Client: I have a starting design, an 88-residue minibinder against Translin.

The target sequence is: MGSKRTRTEMEGQGQEKMERFTPMFEHFRAELDEHHDRRERITKASRDITAASKKIIFTLQRVRTLNQPLPLHVWKANKQYHDAIATQFFAISKDLQGLNAWRYNRQITGGCQEWMEAACFQHYLETATLISDEDAAQKLRELDAEGPGIRLSPEDWVLGVYDMTGELMRFAITAMATSGELPTITSPSSSSDAMDVDGGGGRQQRNVLIDMRGLRAALEGLDTGFGPFAKDASMKMRVMQTSVEKVEKALYGLIVRGAERPKGWMPEVEIGGGGRTVEVEG

The starting design is: MSEEEIEEILEERLEELEEKIEKAKELMKELKELLEEIESLDWLDNLDKGPKTRYIGRQLFKKIVEYEKLLKEALMLKFEIEEIMKKR

How does it sit on the target?

Consultant: All the structures and binding outcomes here are computed rather than measured. The binder lays two helices, joined by a loop, along the target. Its L14, L17, I21, L71, A74, L75, K78 and I81 cover a largely hydrophobic helical stripe formed by the target's M18, F21, M24, F25, F28 and L32. Nearer the loop, its M28, L31, L35, I38, L60 and I64 gather around the target's L99 and W102. Salt bridges link the binder's E18, R54 and E68 to the target's K17, E155 and R103, respectively.

Client: Taking that as the working design, what happens with R54E and L60Q, both in the second helix?

Consultant: This mutant is predicted to bind far worse. R54 pairs with the target's E155 and hydrogen bonds to the backbone of its T224. Glutamate loses both links and settles against target residues G227 to F229, with a backbone hydrogen bond to F229. Q60 still meets the target's W102, but is more polar than leucine. Reversing the charge is a plausible cause, though either swap could contribute.

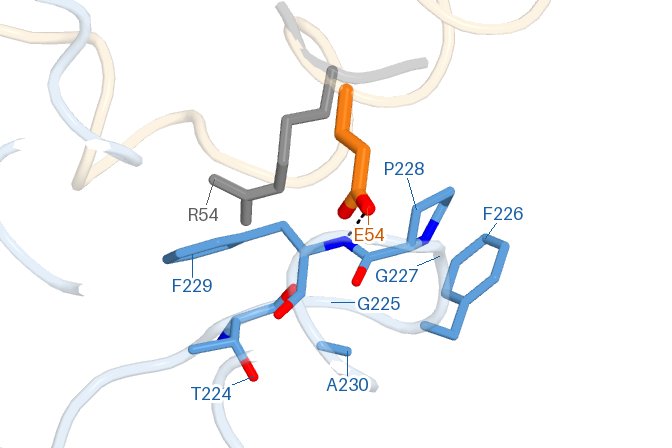
R54E beside target residues T224 to A230, with the old side chain in gray, the new one in orange and the target's residues in blue. Throughout, dashed lines are the polar contacts of just the one model drawn; the text follows the consensus of the predictions, so the two can differ.

Client: What about E39I, in the first helix, with R54A?

Consultant: The pair is predicted to impair binding severely. E39 only grazes the target's G98, whereas R54 makes a salt bridge and a hydrogen bond that an alanine side chain cannot. That again suggests the arginine matters, but the mutant cannot be placed reliably on the target, so its contacts are unknown.

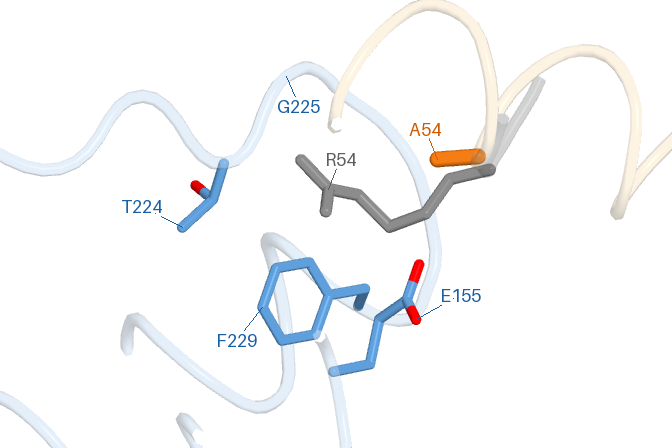
The site of R54A, with the target's E155, T224, G225 and F229.

Client: How do L60F and K86E fare?

Consultant: Together they are predicted to impair binding. L60 rests on the target's W102, while the bulkier phenylalanine lies against its L99 and R103. The binder shifts, and although its E68 gains a hydrogen bond to the target's H35, its L31, L35 and R54 lose packing against the target's L99, G98 and E155. Position 86 makes no lasting contact either way, so a poorly fitting ring is the likelier explanation.

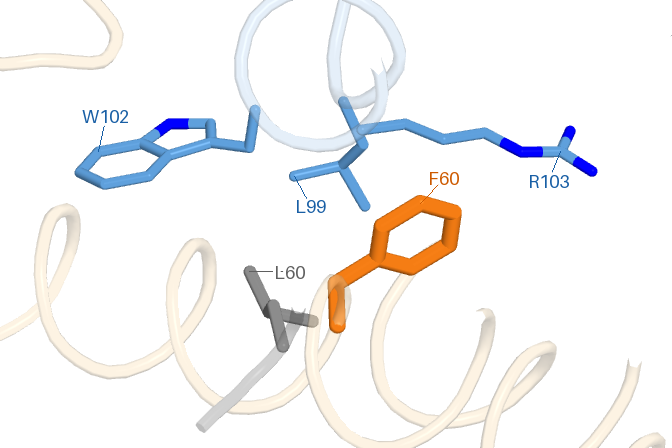
L60F among the target's L99, W102 and R103.

Client: And K32Q with I64L, one swap in each helix?

Consultant: This mutant is predicted to bind better, and it becomes the working design. Q32 brushes the target's L99, where lysine had no stable contact. L64 lies against the target's L99 and R103, just as isoleucine did. Leucine branches farther from the backbone and generally suits helices better, which may help, but the contacts barely change and neither swap can be credited alone.

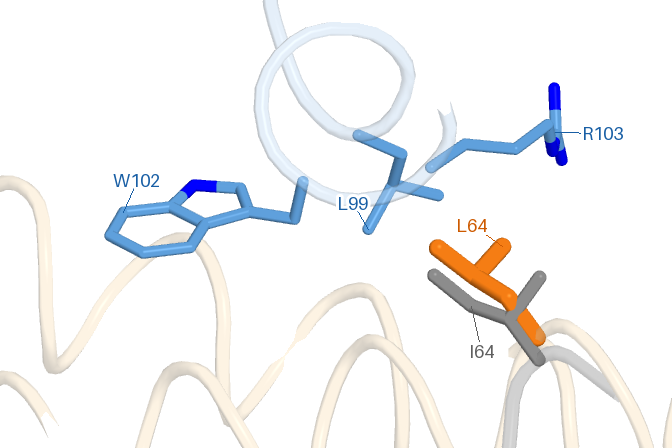
I64L with the target's L99, W102 and R103.

Client: What do W43E in the loop and G50N in the second helix do?

Consultant: They are predicted to make binding much worse. W43 lies against the target's R151 and P154, and G50 just reaches its E155; neither replacement keeps a steady contact. The binder's L44, L47 and D48 find new contacts at the target's G98 and W102, while its M28, L31 and L35 lose theirs at L99 and G98. Losing either the broad ring or the flexible glycine could disturb how this end sits.

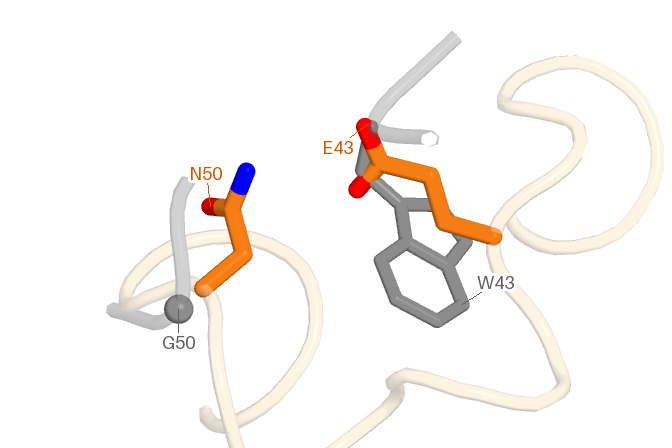
W43E and G50N, with the old binder laid onto the new pose and no target residue near enough to draw.

Client: Farther along the second helix, what about K78Q and F79W?

Consultant: Predicted binding is about the same, so neither swap is kept. Glutamine preserves the lysine's packing on the target's M18 and F25 and adds a hydrogen bond to its R29, with no evident net benefit. Neither aromatic residue at 79 engages the target consistently.

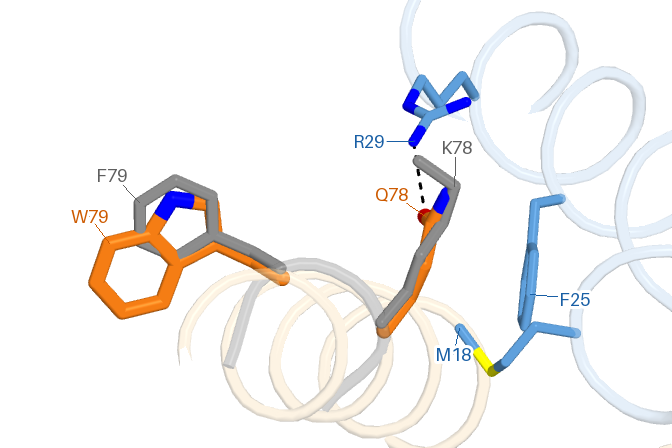
K78Q and F79W, shown with the target's M18, F25 and R29.

Client: Suppose the swaps are E39R and K78Y?

Consultant: That mutant is predicted to bind worse. Tyrosine keeps the target's M18 and F25, reaches its F21 and hydrogen bonds to its T22. Position 39 still only skims the target's G98. Elsewhere, the binder's L35 gains the target's W102, and E68 loses packing on the target's H35. These contacts do not readily explain the decline.

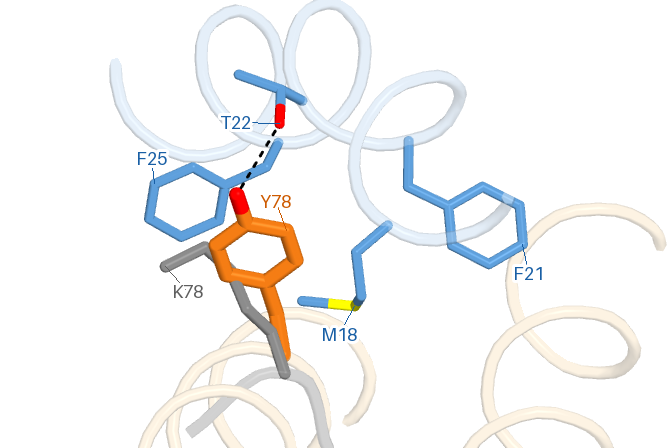
K78Y beside the target's M18, F21, T22 and F25.

Client: What about D45L in the loop, with L64I restoring the original isoleucine?

Consultant: The combination is predicted to impair binding, so L64 stays. Position 45 hardly meets the target's D133 in either form, and position 64 keeps the target's L99 and R103. A distant salt bridge between the binder's R88 and the target's E11 disappears. The result fits a preference for leucine at 64, though a second swap again clouds the comparison.

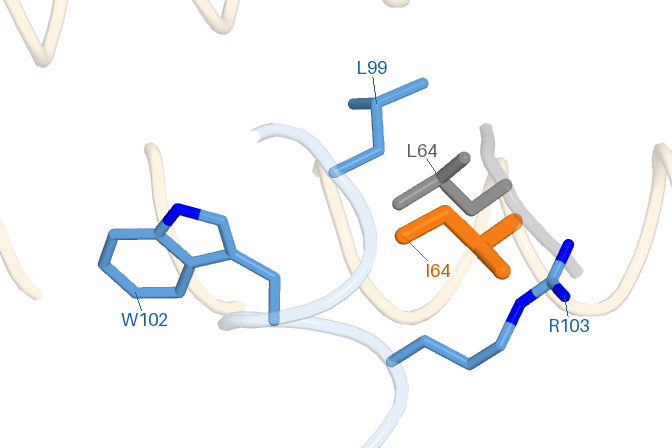
L64I against the target's L99, W102 and R103.

Client: What does L71M do by itself, in the middle of the second helix?

Consultant: It is predicted to improve binding, and it joins K32Q and I64L in the working design. Methionine touches the same target residues as leucine: F28, E31 and L32. Its longer, unbranched side chain may adapt more closely to that surface. The gain comes even though the binder's Y67 loses its hydrogen bond to the target's E31, and E68 loses both its packing on the target's H35 and its salt bridge to the target's R103. Those links therefore seem dispensable here.

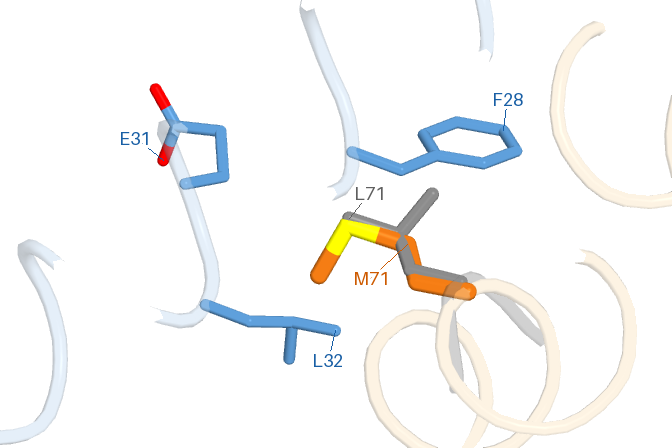
L71M next to the target's F28, E31 and L32.

Client: And T53E, early in that helix?

Consultant: Predicted binding is essentially unchanged, and T53 stays. Threonine lightly touches the target's W102 and E155. Glutamate leans on that tryptophan and forms a salt bridge with the target's R151, but also brings its negative charge close to E155, while the binder's W43 loses contact with R151. The gains and costs may cancel.

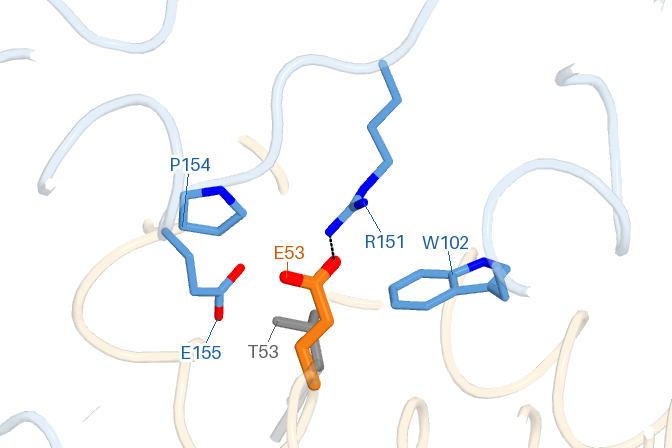
T53E with the target's W102, R151, P154 and E155.

Client: How about L75W, a turn beyond position 71?

Consultant: This mutant is predicted to bind far worse. Leucine nestles among the target's F25, F28 and R29. Tryptophan keeps R29 and reaches the target's L32, but loses both phenylalanines, probably because it is too large for the space. A new salt bridge from the binder's R88 to the target's E11 does not make up for it.

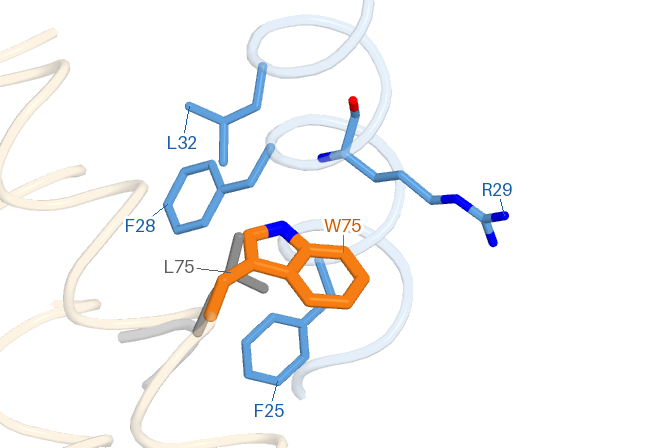
L75W among the target's F25, F28, R29 and L32.

Client: What comes of F61Q with A74V, in the same helix?

Consultant: They leave predicted binding much as it was and are not carried forward. F61 only grazes the target's W102 and R103, and glutamine is similarly peripheral, near its W102 and N105. Valine at 74 adds the target's F25 to alanine's contact with F28. Both swaps seem tolerated, although opposing effects could be hidden.

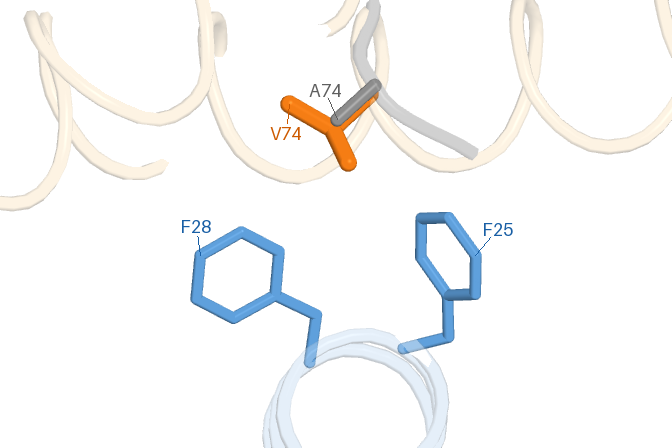
A74V beside the target's F25 and F28.

Client: What about I38V, late in the first helix?

Consultant: The mutant is predicted to bind about equally well, so I38 remains. Valine is one carbon smaller but still reaches the target's W102, which suggests that the extra carbon adds little.

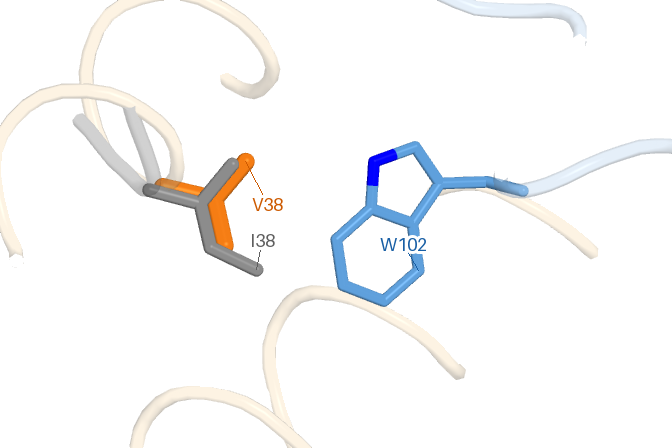
I38V next to the target's W102.

Client: And the same swap late in the second helix, I81V?

Consultant: It makes no real difference to predicted binding and is not kept. Either side chain rests on the target's M18, so the smaller one appears sufficient. New contacts elsewhere, including the binder's I21 and A24 with the target's F25 and F28, bring no clear advantage.

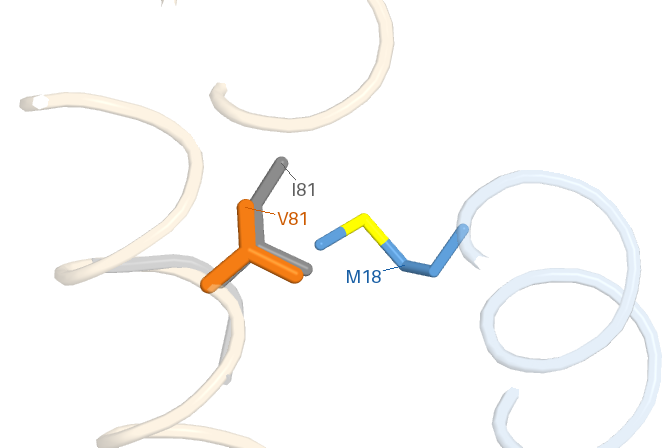
I81V against the target's M18.

Client: What does A24V do, midway along the first helix?

Consultant: It is predicted to impair binding. Alanine scarcely reaches the target's F28, whereas valine presses against it, so the added contact does not itself explain the result. Valine may crowd the space between the helices, or its branching near the backbone may suit the helix less well.

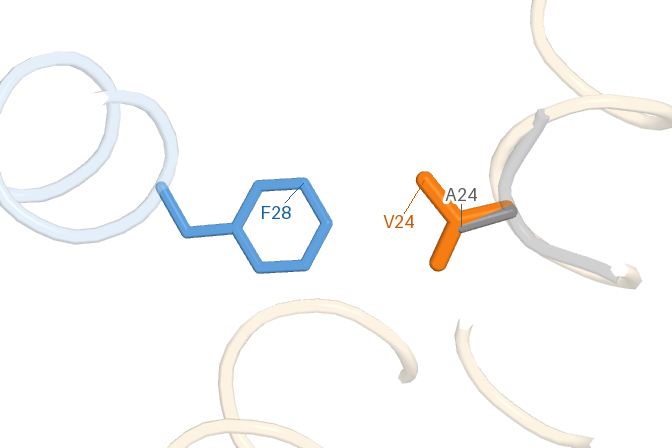
A24V beside the target's F28.

Client: What if I81V is paired with Y67H, in the same helix?

Consultant: Predicted binding stays about level, and the working design is unchanged. By now Y67 only brushes the target's H27 and F28, and histidine makes no persistent contact, so there is probably little to lose. V81 again holds on to the target's M18.

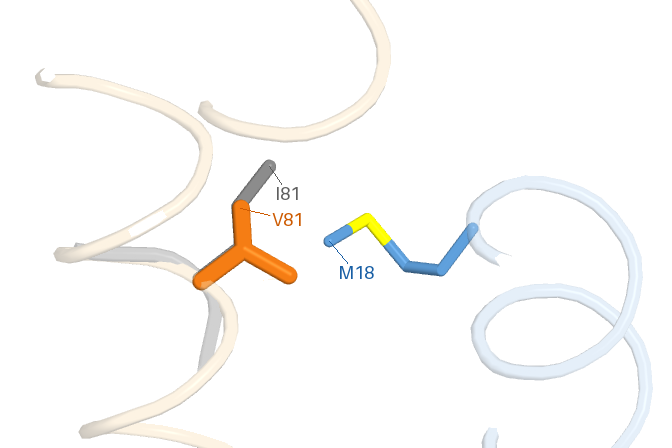
I81V in the mutant that also carries Y67H, with the target's M18.

Client: And M85I, near the binder's C-terminus?

Consultant: This mutant is predicted to bind much the same, and M85 is retained. Methionine covers the target's G14 and Q15, while isoleucine keeps only G14. The binder's R88 gains a salt bridge to the target's E11, and W43 loses the target's R151. The exact shape at 85 seems to matter little between these two residues.

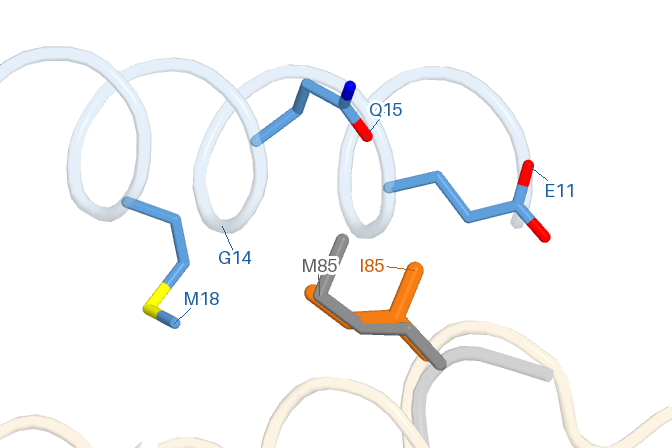
M85I with the target's E11, G14, Q15 and M18.

Client: Which design is best overall?

Consultant: The one carrying K32Q, I64L and L71M. It is predicted to bind far better than the starting design, and its interface is modelled with confidence.

Its sequence is: MSEEEIEEILEERLEELEEKIEKAKELMKELQELLEEIESLDWLDNLDKGPKTRYIGRQLFKKLVEYEKLMKEALMLKFEIEEIMKKR

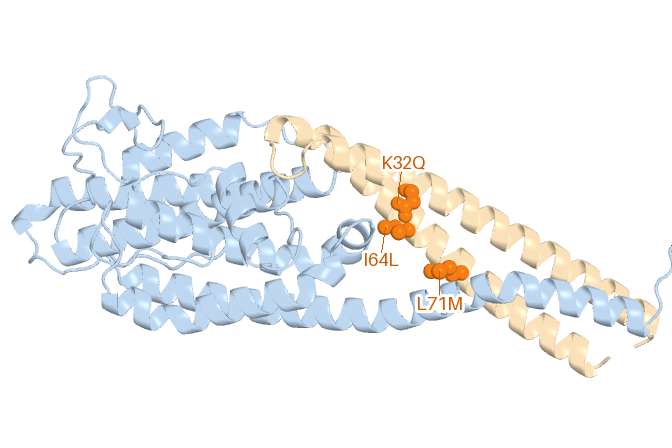
The whole final complex, with the target in pale blue, the binder in pale orange and the side chains from K32Q, I64L and L71M as orange spheres.

Client: So what does this target want from a binder?

Consultant: The predictions favor well-fitted aliphatic side chains over added bulk. Along the target's stripe from F25 to L32, that means methionine at binder position 71, leucine rather than tryptophan at 75, and alanine rather than valine at 24, each supported by a single swap. The binder's L14, L17 and I21 extend that packing, though they are untested. Around the target's L99, W102 and R103, the predictions favor leucines at 60 and 64, with Q32 nearby. They also favor keeping the binder's R54 opposite the target's E155, along with W43 and G50 around the loop, but all of these preferences rest on paired swaps.

There is more freedom at binder positions 38, 81 and 85, where similar hydrophobic residues serve, and apparently at the peripheral 61 and 67. The changes to avoid are those seen in mutants predicted to bind worse, especially removing the positive charge at 54, replacing W43 and G50 together, or putting large rings at 60, 75 or 78. An extra contact, hydrogen bond or salt bridge is not enough by itself to improve predicted binding.